# Nanobody replacements against an HTH luxR-type domain

The target is an HTH luxR-type domain-containing protein from Cytophagales.

Target sequence: MKTLDYSSLMDHKIRRIIRQEEFRLSHIKHFQKLTPREKEIIELVIEGLSNKEIGEMLFISRCTVEQHRKNINRKLSIRNAMQLYSYALAFDLI

Starting nanobody, numbered sequentially: QVQLVESGGGLVQAEGSLRLSCLVSGDAFSSSTVGWYRQAPGKQREFVARIYRGGSTRYADSVRGRFTISKDNSKKTLYLQMGSLQPEDTAVYYCRLLSELIYWGQGTQVTVSS

Predicted starting complex, target first:
């Protein structure tokens, strides 16, 4: 039986933490532009809700959700869900 | 500033019940989205239940039907009624308030024994 390489596992975890903090420091001004409603929508998007479902949850129209998502993308300079997830992790939204 | 203080955690046998409370200082409680999250040893923190400022509630699939989230705006207190508890529900439970900033409590331990 091979022994588990704890040093290699720790290095991997440390590198991930450092990358997340570097992301946070370089993007904090963008994140600070988000409104409370925009943070709610990010959270629901990451949890897999459709724009219609988000609208029903927040008592706003689907079109309003779409406009908020466009504003979020613009404020954060992002184009995809992976980038959105990175923001959520870096700023403790999830 | 906003502070969140959880209470009501403890040791309970499987199939038992607990009620968690979170007292929120500050004036933003009633106008904010509030919720419960939990973190088991060695795992990432996960969503449990949330109330949005408009009154809608959302539950994680793993707790739907067993847990009930509620709040009392006059007491600035968020509640989690936990029923049919299982060992898998063992975790530190955190209260969260989402407003202009994101505020977390210090957590309360819930331990469910078989």
């Amino acid at each position: 039986m091979k022994t588990l390489d704890y040093s290699s596992l720790m290095d991997h975890k440390i590198r991930r933490i450092i990358r997340q903090e570097e992301f946070r420091l370089s993007h904090i001004k963008h994140f600070q532009k988000l409104t409370p409603r925009e943070k709610e929508i990010i959270e629901l998007v990451i949890e897999g809700l459709s724009n219609k479902e988000i609208g029903e949850m927040l008592f706003i129209s689907r079109c309003t959700v779409e406009q908020h998502r466009k504003n979020i993308n613009r404020k954060l300079s992002i184009r995809n869900a992976m980038q959105l997830y990175s923001y959520a992790l870096a700023f403790d939204l999830i | 500033q906003v502070q969140l203080v959880e209470s009501g955690g403890g040791l309970v046998q499987a199939e038992g019940s607990l009620r968690l409370s979170c007292l929120v200082s500050g004036d933003a409680f009633s106008s904010s989205t509030v919720g419960w999250y939990r973190q088991a040893p060695g795992k990432q923190r996960e969503f449990v239940a949330r109330i949005y400022r408009g009154g809608s509630t959302r539950y994680a699939d793993s707790v739907r039907g067993r847990f009930t989230i509620s709040k009392d705006n006059s007491k600035k207190t968020l509640y989690l009624q936990m029923g049919s508890l299982q060992p898998e529900d063992t975790a530190v439970y955190y209260c969260r308030l989402l407003s202009e900033l994101i505020y977390w409590g210090q957590g309360t331990q819930v331990t469910v024994s078989s």

Every structure here is predicted, and every binding outcome is computed from those structures rather than measured.

## R96Y and I102A

In the binder's CDR3, Arg96 forms a salt bridge with target Glu43 and hydrogen-bonds to the backbone of target Leu93, which Ile102 also touches. Which way does binding move with R96Y and I102A?

Result: Sharply downward, by prediction. No reliable pose emerges, perhaps because a charge pair and a hydrophobic contact go together. The starting design remains the current lead.

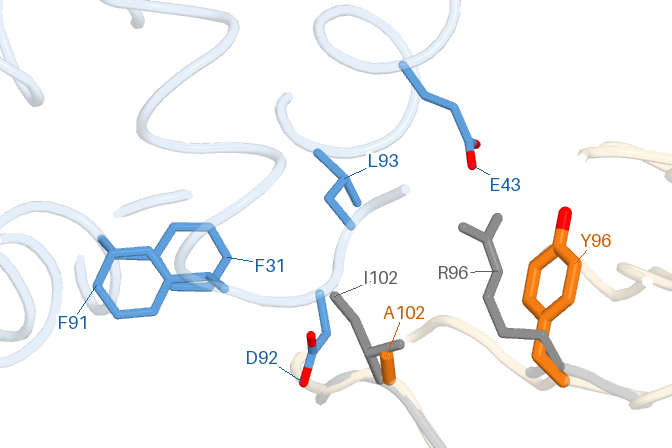
R96Y and I102A overlaid on the earlier pose near target Glu43 and Leu93, with old side chains gray, new ones orange and target residues blue. Throughout, dashed lines are the polar contacts of just the one model drawn; the text goes by what most predictions agree on, which may be fewer bonds.

## S31D and S56N

Binder Ser31 (CDR1) has no steady contact, while Ser56 (CDR2) touches target Met57 and hydrogen-bonds to its backbone. What is the outcome of S31D with S56N?

Result: A predicted improvement, and both replacements are kept. Asp31 makes no steady contact either. Asn56 adds a hydrogen bond to target Glu56's backbone and packing on Phe59. The longer amide may help, though neither replacement is tested alone.

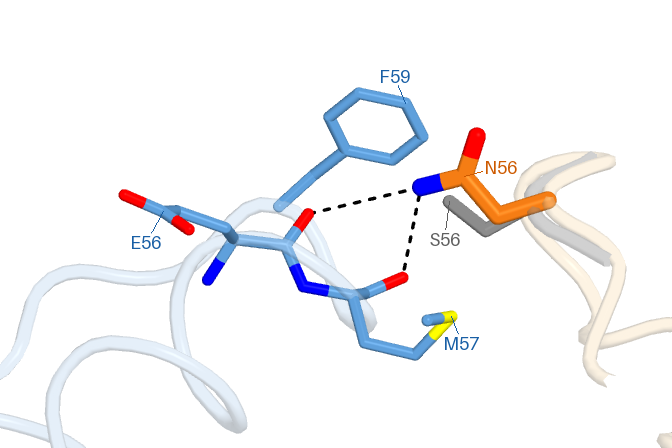
S56N beside target Glu56, Met57 and Phe59.

## Y52H and R96N

Binder Tyr52 (CDR2) rests against target Glu40, Leu44, Met57 and Leu58, and Arg96 pairs with target Glu43. Would Y52H with R96N make the binder better?

Result: Probably not; predicted binding is far worse, and the mutant is dropped. Its placement is uncertain, plausibly because it gives up both ring size and positive charge.

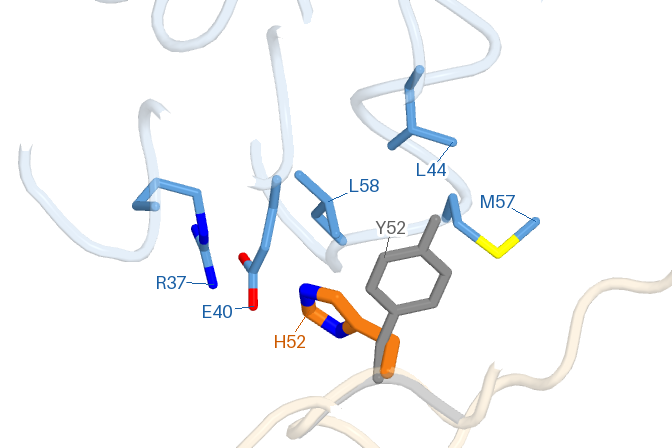
Y52H overlaid on the earlier pose among target Glu40, Leu44, Met57 and Leu58.

## R58N and I102L

Binder Arg58 (CDR2) forms a salt bridge with target Glu47, and Ile102 now touches target Phe31, Lys39 and Leu93. Which way do R58N and I102L move binding?

Result: Steeply downward in the prediction, so the current lead stays. No dependable pose is found. Asparagine cannot form the salt bridge, but leucine's different branching may also matter.

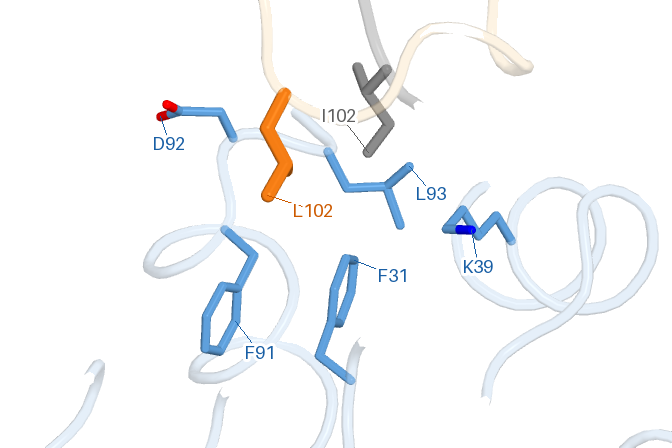
I102L overlaid on the earlier pose near target Phe31, Lys39 and Leu93.

## Y52F and R58G

Binder Tyr52 covers the target's Leu44, Met57 and Leu58 patch, and Arg58 pairs with target Glu47. What comes of Y52F with R58G?

Result: A large predicted reduction, and neither is kept. Phe52 preserves the ring's contacts, while Gly58 only grazes target Met57. Losing the Glu47 pairing is the likelier cause, although binder Arg45 and Arg53 lose salt bridges too.

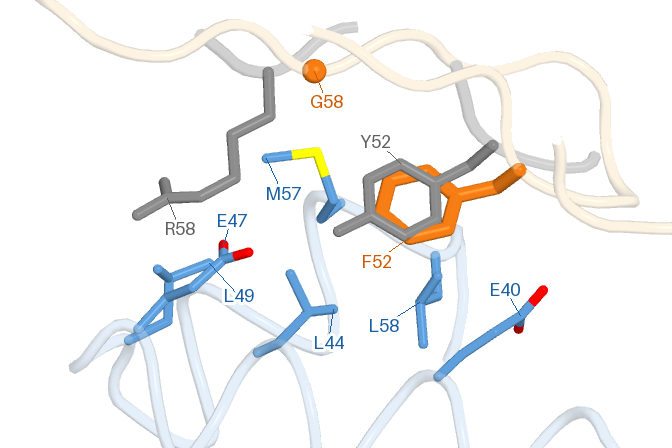
Y52F and R58G near target Leu44, Glu47, Met57 and Leu58.

## S99R and I102V

Binder Ser99 (CDR3) brushes target Pro36 and Lys39, and Ile102 touches target Phe31, Lys39 and Leu93. Would S99R with I102V help?

Result: Probably not; modelled binding is worse, and the current lead stands. Arg99 makes a backbone hydrogen bond to target Lys39, but Val102 trades its former partners for target Asp92. Valine may be too short to span the hydrophobic site.

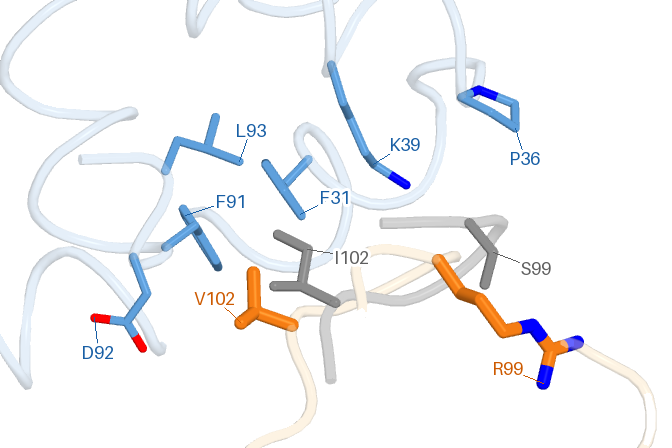
S99R and I102V near target Phe31, Lys39, Asp92 and Leu93.

## T33N and I102Q

Binder Thr33 (CDR1) touches and hydrogen-bonds to target Glu40, while Ile102 lies against target Phe31, Lys39 and Leu93. Where does binding go with T33N and I102Q?

Result: Far downward, as computed, and the mutant is discarded. The model cannot place it confidently. A polar amide may suit Phe31 and Leu93 poorly, though Asn33 could share the blame.

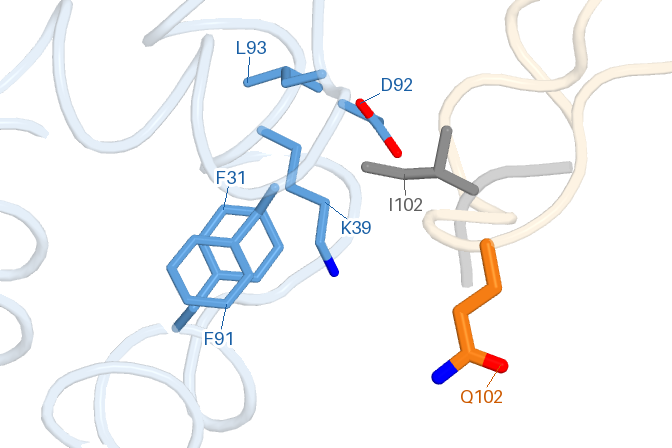
I102Q overlaid on the earlier pose near target Phe31, Lys39 and Leu93.

## Y52H and L98M

Binder Tyr52 contacts target Glu40 and the neighboring hydrophobic patch, and Leu98 (CDR3) touches target Pro36 and Lys39. What is the outcome of Y52H with L98M?

Result: A predicted reduction, so neither is carried forward. His52 keeps the patch but loses Glu40, and Met98 shifts from Pro36 toward Glu40 and Glu43. Binder Ile102 also leaves target Leu93, suggesting looser packing overall.

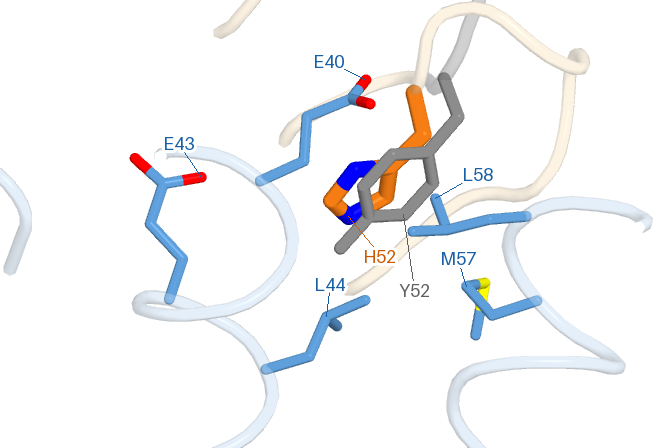
Y52H among target Glu40, Leu44, Met57 and Leu58.

## L98Y and I102Y

Binder Leu98 and Ile102 both touch target Lys39, with Leu98 also on Pro36 and Ile102 on Phe31 and Leu93. Would L98Y with I102Y improve the binder?

Result: Probably not; it is predicted to be much worse and is set aside. There is no trustworthy pose. Two bulky rings may crowd a surface that fits aliphatic side chains.

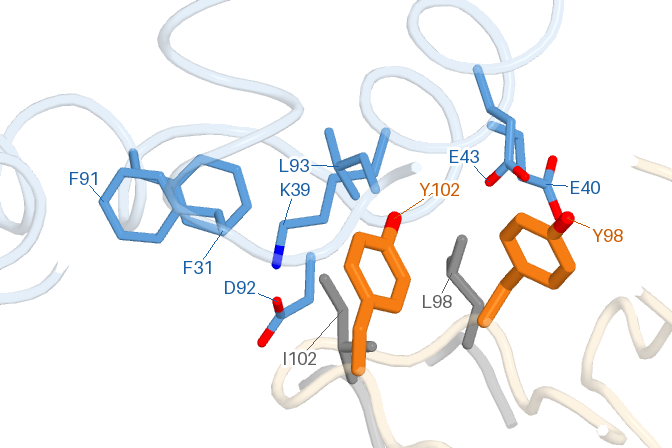
L98Y and I102Y near target Phe31, Lys39, Glu40 and Leu93.

## R96K

In the current lead, binder Arg96 contacts only target Glu43, through a salt bridge. Which way does R96K move binding?

Result: Upward, by prediction, and this mutant becomes the current lead. Lys96 keeps the salt bridge, touches target Leu93 and hydrogen-bonds to its backbone. Binder framework residues Arg45 and Trp104 gain contacts with target Ile94. The slimmer cation probably lets the binder settle against the target's C-terminus.

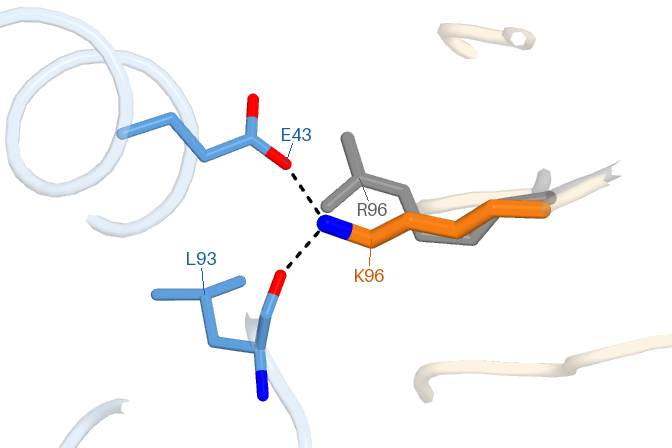
R96K beside target Glu43 and Leu93.

## V34L and N56G

Binder Val34 (CDR1) has no steady contact, while Asn56 hydrogen-bonds to target Met57's backbone and touches Phe59. What follows from V34L with N56G?

Result: A reduction in predicted binding, and the current lead is unchanged. Neither new residue holds onto the target. Removing the amide is a plausible cause, though Leu34 could act indirectly.

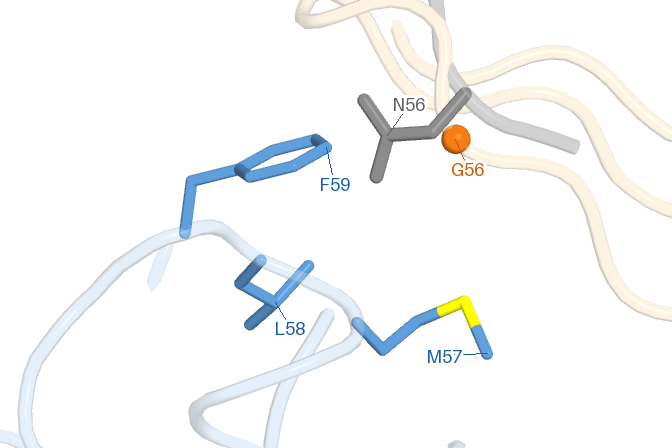
N56G near target Met57, Leu58 and Phe59.

## Y52I

Binder Tyr52 spans target Glu40, Leu44, Met57 and Leu58. Would Y52I make the binder better?

Result: Probably not; computed binding is far worse, so tyrosine stays. Ile52 reaches only Leu44 and Met57, and binder Thr33 stops packing on Glu40. Hydrophobicity alone seems insufficient without a broad ring.

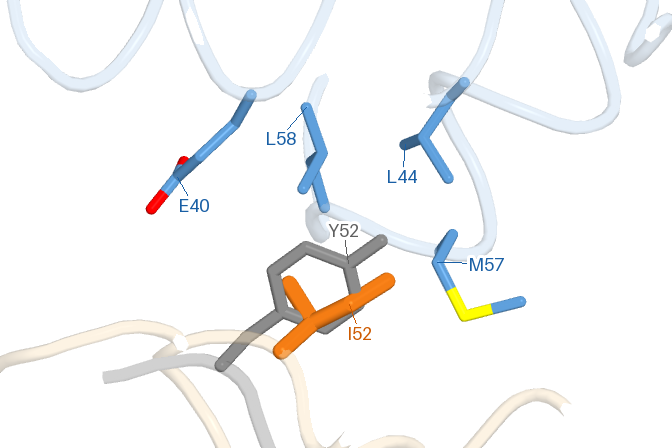
Y52I among target Glu40, Leu44, Met57 and Leu58.

## Y52H

Binder Tyr52 has those same target partners in the current lead. Which way does binding go with Y52H alone?

Result: Downward in the model, and the replacement is dropped. His52 also reaches only target Leu44 and Met57. Its smaller, more polar ring probably covers the patch less well, but the contacts do not explain why it fares better than isoleucine.

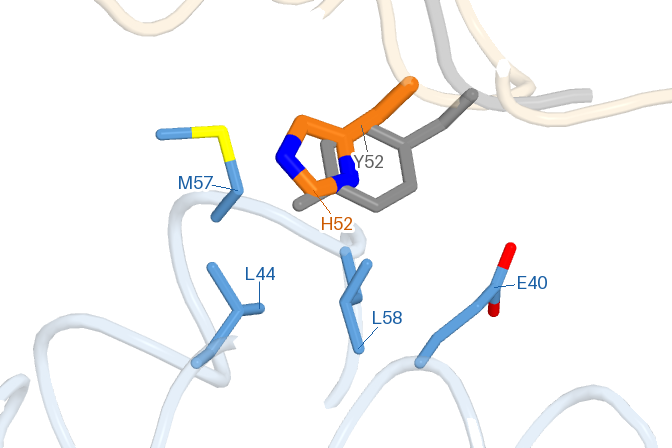
Y52H near target Glu40, Leu44, Met57 and Leu58.

## T33H and I102S

Binder Thr33 hydrogen-bonds to target Glu40, and Ile102 touches target Phe31, Lys39 and Leu93. What is the outcome of T33H with I102S?

Result: A large predicted reduction, leaving the current lead in place. No convincing pose forms. Serine offers little hydrophobic surface and histidine may crowd Glu40, but their effects cannot be separated.

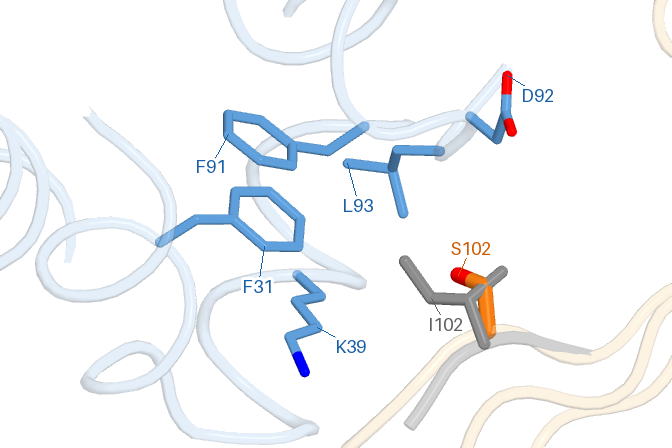
I102S overlaid on the earlier pose near target Phe31, Lys39 and Leu93.

## G54N and E100W

Binder Gly54 (CDR2) has no steady contact, while Glu100 (CDR3) touches target Pro36 and makes a backbone hydrogen bond to Lys39. Would G54N with E100W help?

Result: Probably, yes; predicted binding improves, and both join the current lead. Asn54 hydrogen-bonds to the backbones of target Met57 and Leu58 and touches Phe59. Trp100 keeps glutamate's contacts and extends over target Leu34 and Thr35. Each widens the interface, so either or both may be responsible.

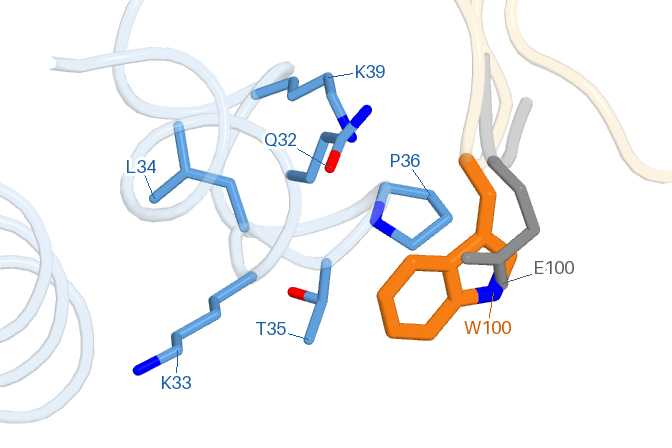
E100W beside target Leu34, Thr35, Pro36 and Lys39.

## N54D and R58Y

Binder Asn54 hydrogen-bonds to the target backbone at Met57 and Leu58, and Arg58 pairs with target Glu47 while touching Leu49 and Met57. Which way do N54D and R58Y move binding?

Result: Sharply downward, as modelled, and neither is kept. Asp54 retains only its contact with target Phe59, probably because it cannot donate hydrogen bonds to backbone carbonyls. Tyr58 adds packing on target Leu44 but forfeits the salt bridge.

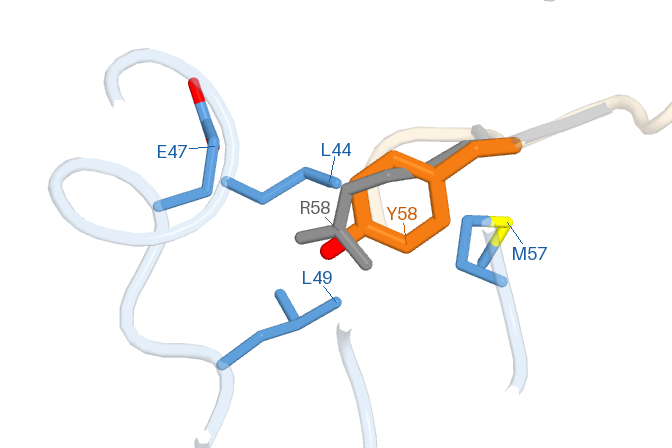
R58Y near target Leu44, Glu47, Leu49 and Met57.

## N56S and K96R

Binder Asn56 contacts target Met57 and Phe59, and Lys96 engages target Glu43 and Leu93. What comes of restoring the starting residues with N56S and K96R?

Result: A large predicted reduction, so the current lead holds. The pose becomes uncertain. The direction agrees with earlier mutants, but contacts do not explain the size, since both residues engage the target in the starting design.

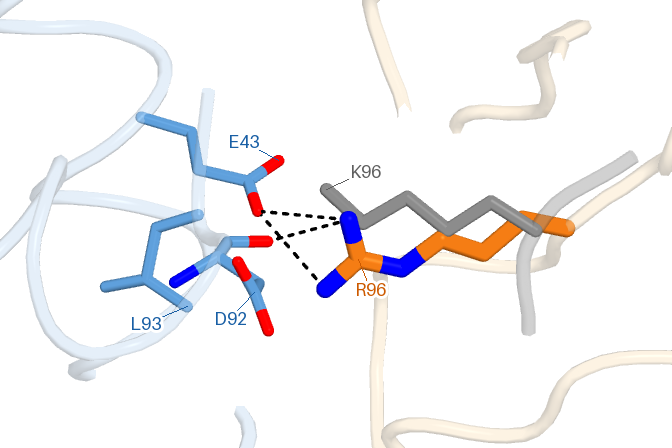
K96R near target Glu43, Asp92 and Leu93.

## R50I and R53Y

In the binder's CDR2, Arg50 forms salt bridges with target Glu43 and Glu47, and Arg53 pairs with Glu40 while lying near the like-charged target Arg37. Would R50I with R53Y improve things?

Result: Probably not; predicted binding is far worse, and both arginines stay. Ile50 has no steady contact, Tyr53 leans on Arg37, and binder Arg58 switches from Glu47 to Glu43. The lost charge pairing likely outweighs any relief from repulsion.

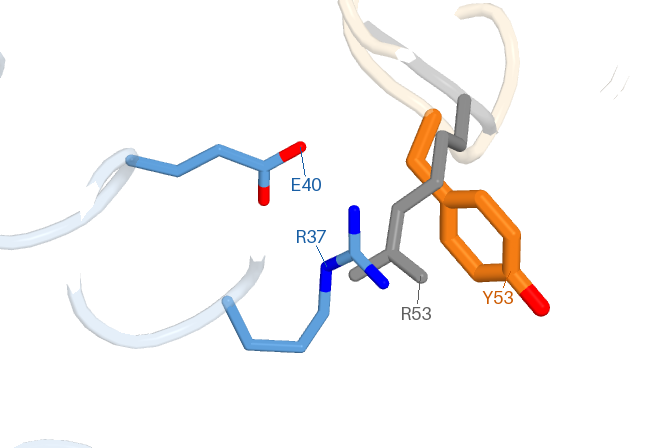
R53Y beside target Arg37 and Glu40.

## T33Y

Binder Thr33 touches and hydrogen-bonds to target Glu40. Which way does T33Y move binding?

Result: Downward, by prediction, so threonine stays. Tyr33 bonds to target Glu43 instead, and binder Lys96 stops packing on target Leu93. The longer side chain seems to overshoot Glu40 and disturb an already occupied site.

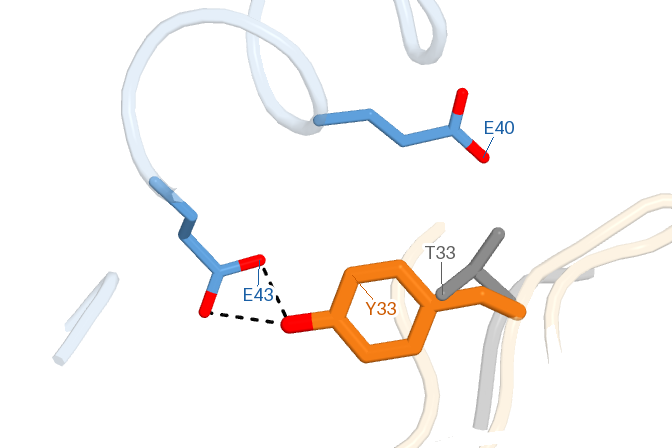
T33Y near target Glu40 and Glu43.

## The final design

The best design carries S31D, G54N, S56N, R96K and E100W. It has a confidently modelled interface and is predicted to bind far better than the starting nanobody.

Final sequence: QVQLVESGGGLVQAEGSLRLSCLVSGDAFSDSTVGWYRQAPGKQREFVARIYRNGNTRYADSVRGRFTISKDNSKKTLYLQMGSLQPEDTAVYYCKLLSWLIYWGQGTQVTVSS

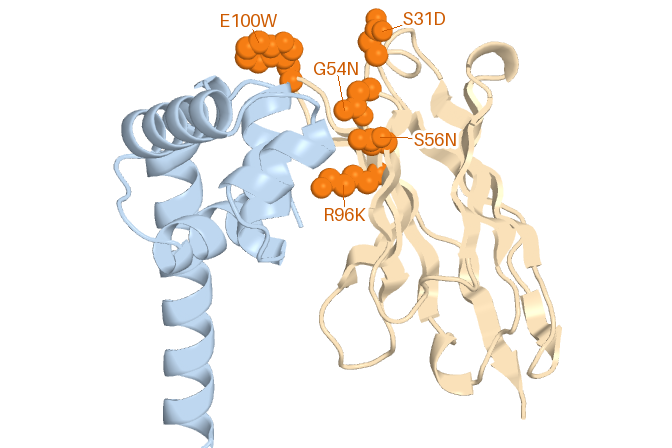
The final complex, with the target pale blue, the binder pale orange and side chains that differ from the start as orange spheres.

## What this target wants

The predictions favor positive charge facing the target's acidic stripe of Glu40, Glu43 and Glu47. Binder Arg50, Arg53, Arg58 and Lys96 supply it, with lysine preferred over arginine at 96, and compact Thr33 adds a hydrogen bond to Glu40.

They also favor a broad aromatic ring at binder position 52, over target Leu44, Met57 and Leu58. Ile102 against target Phe31 and Leu93, and Leu98 against Lys39, look worth keeping, although they are only ever replaced alongside other residues. At the edges, the favored design has amides at binder 54 and 56 bonding to the target backbone and Trp100 over target Leu34 to Pro36. These too come from paired replacements.

The predictions argue against removing the positive charges, putting histidine or isoleucine at 52, or placing tyrosine at 33. More tentatively, they disfavor an acid at 54 and smaller, polar or aromatic side chains at 102.